Designing a minibinder against a bacterial putative pre-16S rRNA nuclease

Our target is a putative pre-16S rRNA nuclease from bacteria: MKILGIDYGRKKMGLAIAIEKLAEPYDVIRIQKAGEATTKIGEIVKKEGVERVVVGISEGAMGAETRSFGKRLSGRLGIKVEFWDETLSTQDSQALSIEAGLSRKKRRGLEDAFAAAVMLQSYLERR

We start from this minibinder: SIKEKIESLKERIKRQEKWLEFGKELIKETKDPKKKRKLKRYNKQAVKAHKKVIKELKEAIKKQ

A model of the two together, with the target as the first chain:
């Protein structure tokens, strides 16, 4: 079973894929229009043979927006979407960003995907 | 096909190498002990998977 993990964000999202028992960073997607996220994720789901999506969620204002995104994704793709509470996701990745121009751009790409992978790995270890 | 499996394994290894390098930096910079332990635990699993995938690639190349 392949599971896609999503670290939700309005303008960019980190993606990870779990193969067997290990979550691995996959990619970062950038979003300019509301419908664009589900289209790009749908292409990845098809390409990789993803059977389940796990969206990282934390309590607070962003939580409601994240739940709405997950519902739209489930409805558009016809795929099971679960939410997983995470404490290490975007906040930790952003706080550790290095303040160098070119290095920052490289690290931001890996940083968001890393956060998705850590979130998804904790989901896999929930039992 | 064996050729498709080899290409898929090579792509996975390339992603793993990026991840391992960034993960080392993130662990180094993380101050919160709970988050640092979680990152270290994850990194150990990632290293194990990396070695396994490299072995799988070598075996697939031998069978080509």
């Amino acid at each position: 079973m392949k599971i896609l993990g999503i670290d939700y964000g309005r303008k960019k999202m980190g993606l990870a894929i779990a193969i067997e028992k290990l979550a691995e960073p996959y990619d970062v997607i950038r979003i300019q229009k509301a419908g664009e996220a589900t289209t790009k994720i749908g292409e990845i789901v098809k390409k990789e043979g993803v059977e389940r999506v796990v969206v990282g969620i934390s309590e607070g204002a962003m939580g409601a927006e994240t739940r709405s995104f997950g519902k739209r994704l489930s409805g558009r793709l016809g795929i099971k979407v679960e939410f997983w509470d995470e404490t290490l996701s975007t906040q930790d990745s952003q706080a550790l960003s290095i303040e160098a121009g070119l290095s920052r751009k490289k690290r931001r790409g890996l940083e968001d995907a890393f956060a998705a992978a850590v979130m998804l790995q904790s989901y896999l270890e929930r039992r | 096909s064996i050729k498709e499996k080899i290409e898929s394994l090579k792509e996975r290894i390339k992603r793993q190498e990026k991840w391992l390098e960034f993960g080392k930096e993130l662990i180094k910079e993380t101050k919160d002990p709970k988050k640092k332990r979680k990152l270290k635990r994850y990194n150990k699993q990632a290293v194990k998977a990396h070695k396994k995938v490299i072995k799988e690639l070598k075996e697939a190349i031998k069978k080509q």

However plausible they look, the structures and binding effects that follow are computed predictions, not measurements.

Our first candidate, I2L/G23V/E25D, is predicted to stabilize the complex. In the binder's first helix, G23 only grazes the target's F114, whereas valine rests against the ring. Positions 2 and 25 make no lasting contact before or after, so valine is the likeliest contributor, though it isn't tested alone. Elsewhere, binder E11 gains a salt bridge to target K47, and binder R41 loses one to target E125. This becomes the working design.

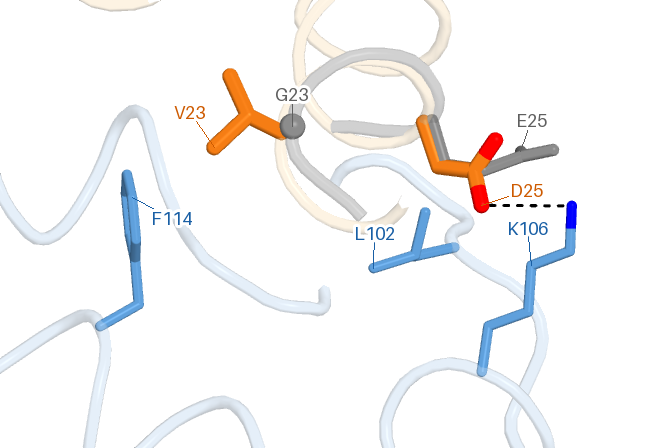
E25D and G23V near target L102, K106 and F114, with the old binder laid onto the new pose, old side chains gray, new ones orange and target residues blue. In every panel, a dashed line is a polar contact in that particular model; the discussion ignores those that don't recur across predictions.

For Q16R, predicted binding is much lower. The glutamine hydrogen-bonds to the target's E24. Arginine makes a salt bridge there, which sounds attractive, but the binder shifts and loses contacts with target K47 and I19. Perhaps the longer side chain cannot fit without displacing its neighbors.

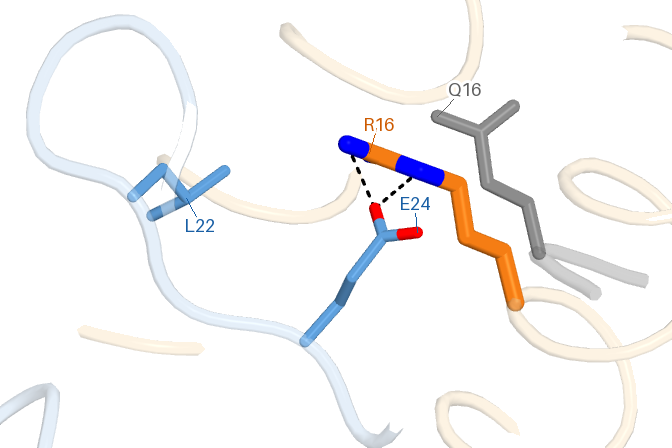
Q16R beside target L22 and E24.

The R12W/Q16K/L39V variant's predicted affinity sinks far below that of the working design. We give up the salt bridge and hydrogen bond to target E24, and shorten a second-helix leucine that lies against target L96 and F114. No reliable binding arrangement emerges, and we can't divide the blame.

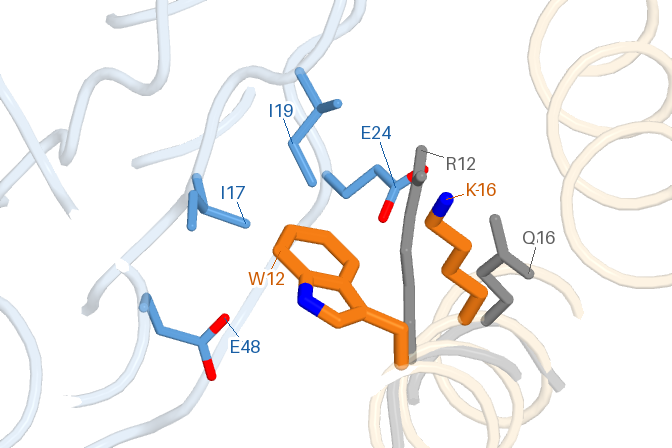
R12W and Q16K laid onto the earlier design's pose, near target I19, E24 and E48.

The L26K substitution is roughly neutral for predicted affinity. This first-helix leucine touches the target's L102 and F114. Lysine instead pairs with target E111, while approaching the positive R107. The new attraction may just offset that repulsion and the lost nonpolar contact. We keep leucine.

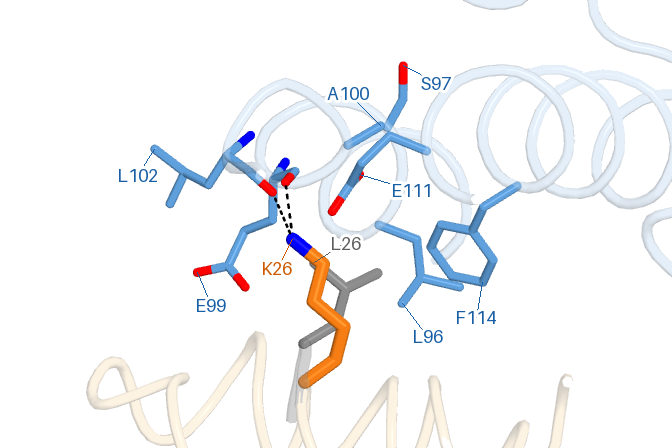
L26K among target L102, E111 and F114.

A49H, in the second helix, is predicted to destabilize the complex. Alanine hardly reaches the target, while histidine meets its E20 and L22. Despite other gains, binder V23 and L39 both come away from target F114, and binder F22 from target R107, which may cost more than the histidine brings.

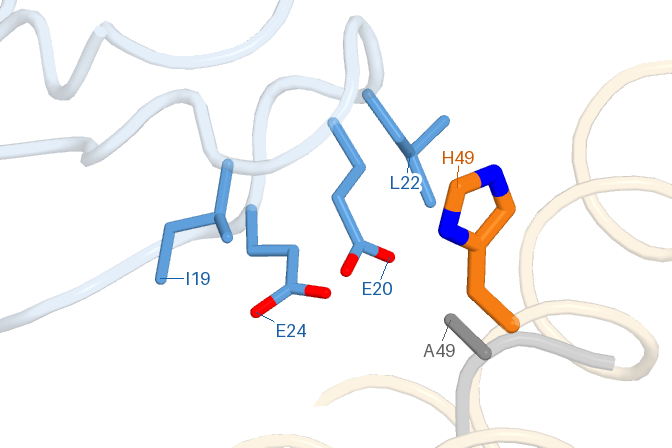
A49H beside target I19, E20, L22 and E24.

For E29N/A49V, computed binding holds about steady. Asparagine gives up the glutamate's contact with target A100 and L102, while valine settles against target L22. A loss and a gain may cancel, or neither may matter much. The working design stays.

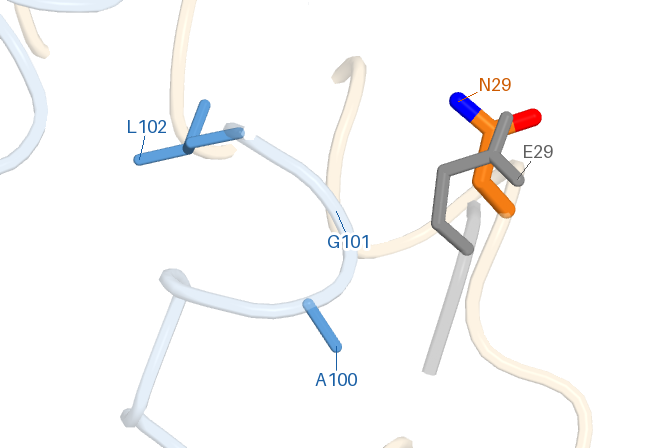
E29N near target A100, G101 and L102.

The V23W/E29Q variant's affinity is expected to fall far below the working design's. Binder V23 sits against target F114, and binder E29 against target A100 and L102, but the variant cannot be placed with confidence. Tryptophan may be too bulky for the valine's space, although we can't separate its effect from the glutamine's.

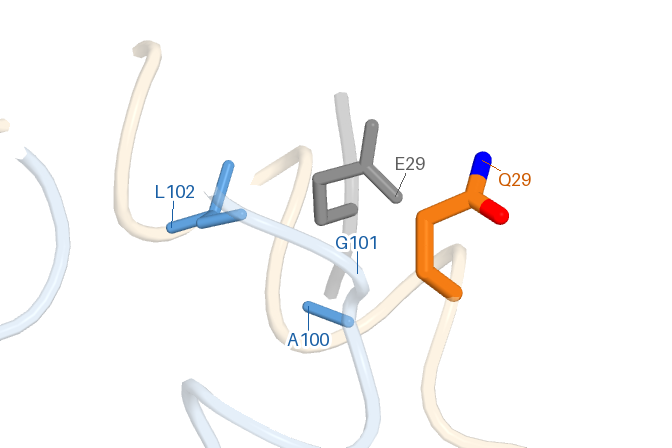
E29Q near target A100, G101 and L102.

The R12K/R15N substitutions sharply reduce predicted affinity. In the first helix, R12 lies on target I19 and pairs with its E24, while R15 lies on target Y26 and pairs with its E48. Afterward, lysine only brushes E24, asparagine holds nothing, and the binder moves. Keeping a positive charge at position 12 apparently cannot stand in for this pair of arginines.

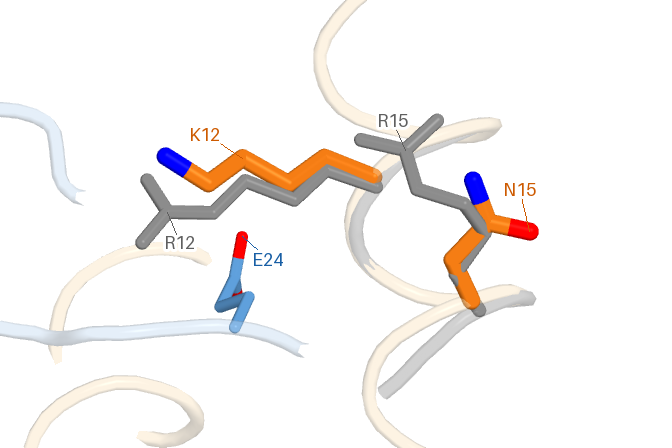
R12K and R15N near target E24, with the old binder laid onto the new pose.

K35R leaves the modelled complex about as stable as before. This second-helix lysine just skims target A95. Arginine reaches the target's L96 and forms a salt bridge with its E99, which also gains hydrogen bonds involving binder K31 and D32. These added contacts don't explain the flat result, and we keep lysine.

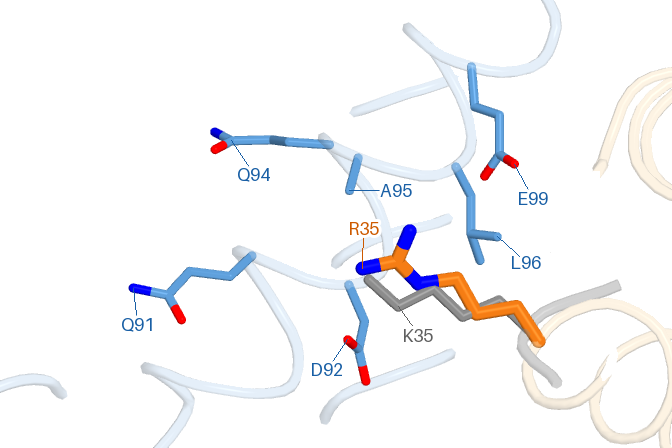
K35R beside target A95, L96 and E99.

For D25H/L39E/Y42F, predicted binding is far lower, with no dependable placement of the binder. Position 25 has no regular contact to lose. Glutamate puts a charge where leucine meets the target's nonpolar L96 and F114, and phenylalanine lacks the hydroxyl for tyrosine's hydrogen bond to the backbone of target A23. Burying a charge is a plausible cause, but it isn't isolated.

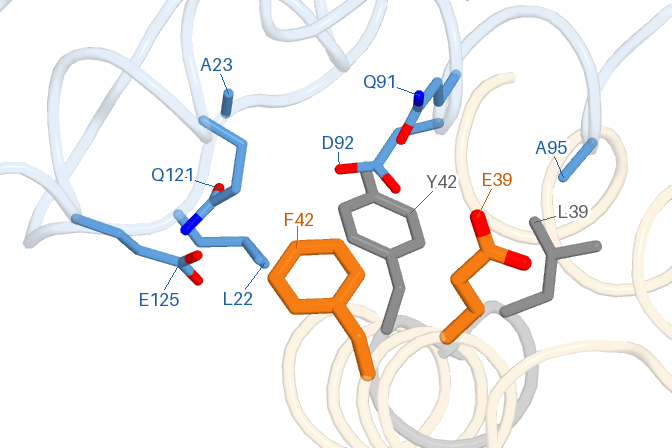
Y42F and L39E laid onto the earlier design's pose, near target L22, A23, D92 and A95.

The F22L/D25Y variant's computed affinity drops far below the working design's. Binder F22 nestles among target R107, L110, E111 and F114, and leucine keeps only L110 and F114. The new tyrosine finds target A100, while binder K18 leaves target L110. Losing the broad aromatic ring may be the problem, though tyrosine could contribute.

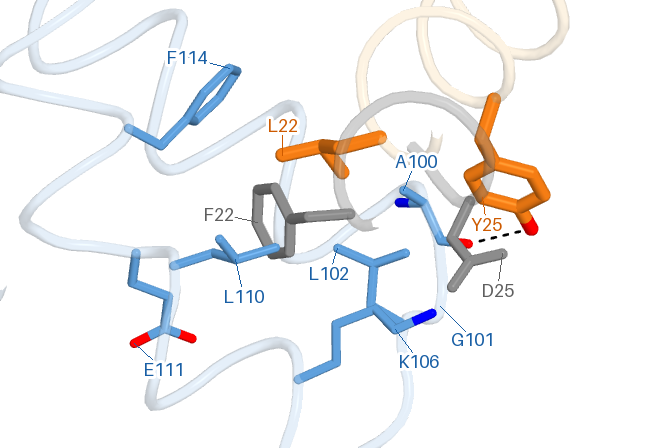
F22L and D25Y among target A100, L110, E111 and F114.

The Q16V/F22L/L26E substitutions reduce predicted affinity. Valine cannot make glutamine's hydrogen bond to target E24. Leucine at 22 touches target L102 and F114 but loses the ring's other partners, and glutamate at 26 scarcely meets the target. The binder shifts, taking its V23 off target F114. Both polar and nonpolar losses probably count.

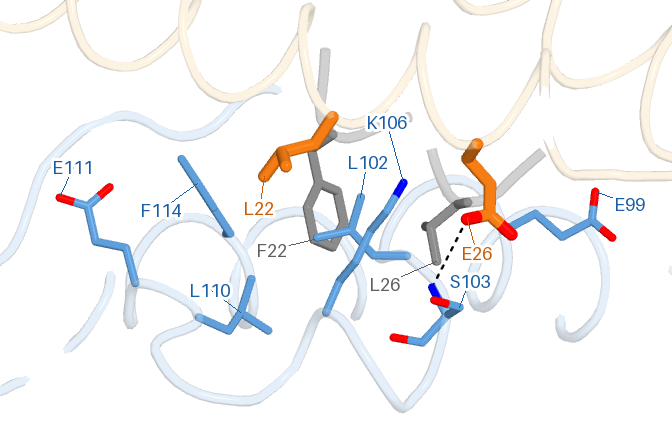
L26E and F22L among target E99, L102, L110 and F114.

R15V/E29D/Q45S is predicted to destabilize the complex severely. Valine removes the arginine that engages target Y26 and E48, aspartate shortens the side chain touching target A100 and L102, and serine replaces a glutamine that only grazes target L22. The arginine is a natural suspect, but we have no trustworthy structure to check.

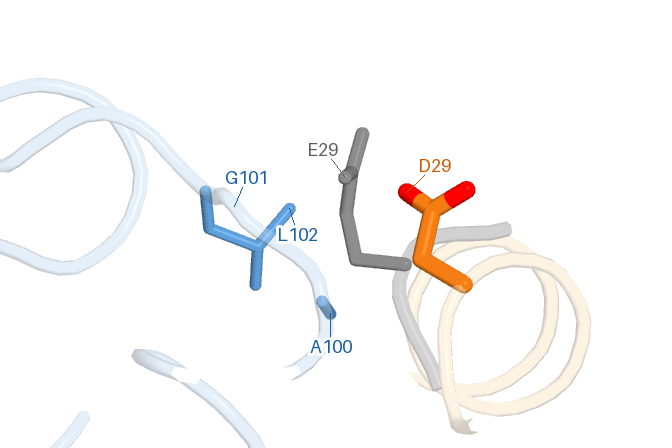
E29D near target A100, G101 and L102.

For Y42L, predicted binding is about steady. Tyrosine touches target L22 and F114 and hydrogen-bonds to the A23 backbone, while leucine leans on target Q121. The binder shifts, losing contacts with target K47 and I19, but its R15 gains a hydrogen bond to the backbone of target Y26, and its W19 meets target A117. Those gains may compensate. We keep tyrosine.

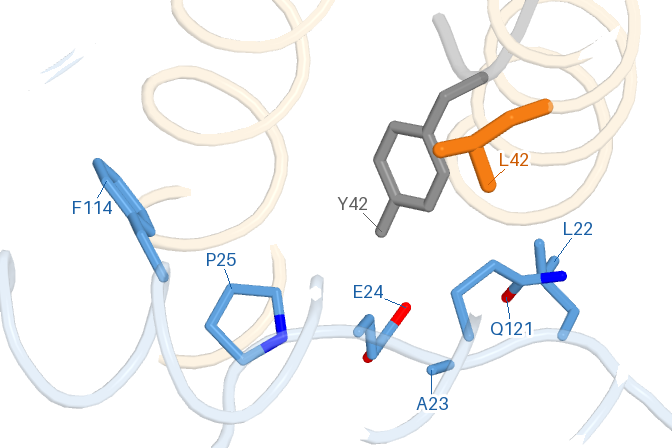
Y42L among target L22, A23, F114 and Q121.

The K35N/K38H variant's predicted affinity rises above the working design's. Where lysine 35 only skims target A95, asparagine sits against it and hydrogen-bonds to target E99, as binder T30 now does too. Histidine trades lysine 38's salt bridge with target D92 for a hydrogen bond, and fits against the target's A95 and L96. Together, the shorter side chains seem to suit this target helix more closely, and we carry both forward.

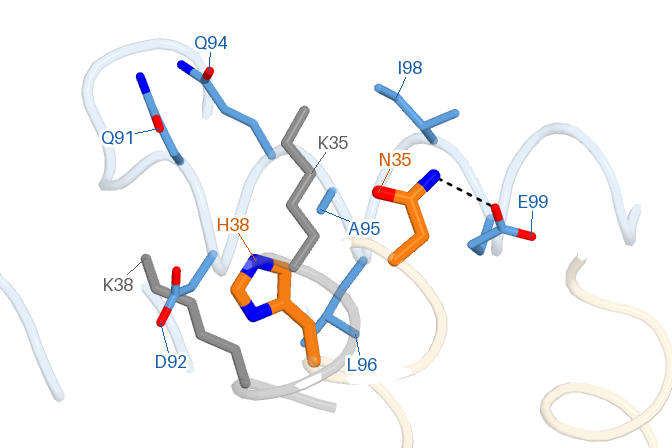
K35N and K38H beside target D92, A95, L96 and E99.

The F22Y/N35L/Q45K substitutions greatly reduce expected affinity. Tyrosine picks up target L102 but loses R107 and E111, leucine exchanges the hydrogen bond to target E99 for contact with its L96, and lysine stays on target L22. The binder shifts, its R15 finding new salt bridges as contacts with target K47 and I19 disappear. We can't single out one cause.

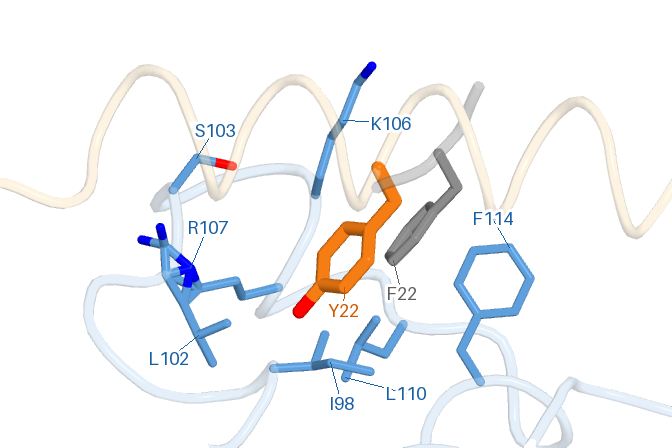
F22Y among target L102, R107, L110 and F114.

H38W is predicted to stabilize the complex. Histidine engages target D92, A95 and L96, whereas tryptophan lies against target Q94, I98, V118 and Q121. Binder F22 and L26 also gain contact with target L102, and binder N35 hydrogen-bonds to target S97, although binder T30 lets go of target E99. Here a single substitution earns the credit, probably because the larger ring buries more nonpolar surface. It joins the working design.

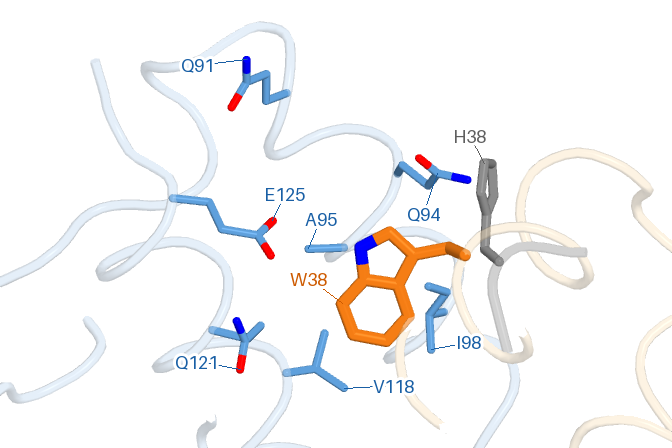
H38W among target Q94, I98, V118 and Q121.

For K18D/W19A/A46F, modelled binding is about level. Position 18 remains marginal. Binder W19 touches target P25, L110 and A113 and hydrogen-bonds to the P25 backbone, while alanine merely touches P25. From the second helix, however, phenylalanine at 46 covers target L22, E24 and P25, where alanine hardly reaches. One ring may be making up for the other. We adopt none of these substitutions.

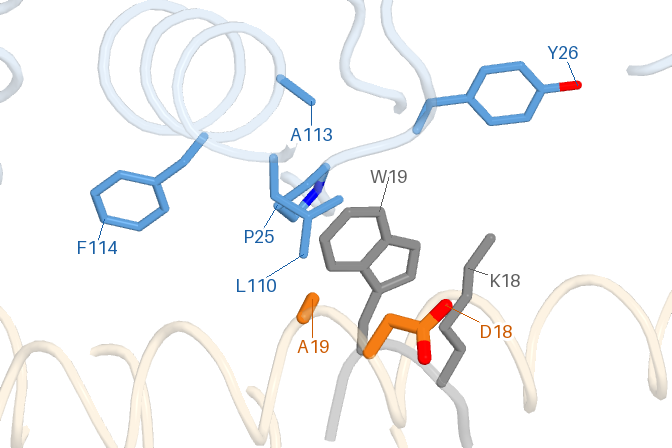
W19A and K18D near target P25, L110 and A113.

The best design overall therefore carries I2L/G23V/E25D/K35N/K38W, and it is predicted to bind far better than the start, with a confidently modelled interface: SLKEKIESLKERIKRQEKWLEFVKDLIKETKDPKNKRWLKRYNKQAVKAHKKVIKELKEAIKKQ

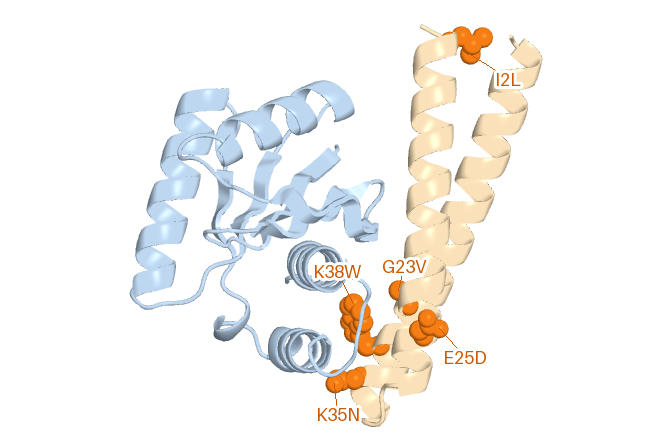
The whole final complex, with the target pale blue, the binder pale orange and side chains that differ from the start as orange spheres.

So what does this target want? The predictions favor a nonpolar cluster around the target's F114, made of the binder's phenylalanine at 22, a compact valine at 23 and leucines at 26 and 39, though 26 tolerates lysine. Along the target's strands, they favor binder arginines at 12 and 15 and glutamine at 16, holding target E24 and covering its I19 and Y26. On the binder's second helix, they favor tryptophan at 38, against target I98 and V118, alongside a hydrogen-bonding asparagine at 35. Binder W19 and Y42 bond to the target's backbone, but seem replaceable when other contacts compensate.

The predictions argue against arginine at binder position 16 and histidine at 49. Less certainly, because these substitutions come in groups, they also disfavor removing the arginines at 12 and 15, replacing the phenylalanine at 22, crowding position 23, or putting acidic side chains into the nonpolar cluster.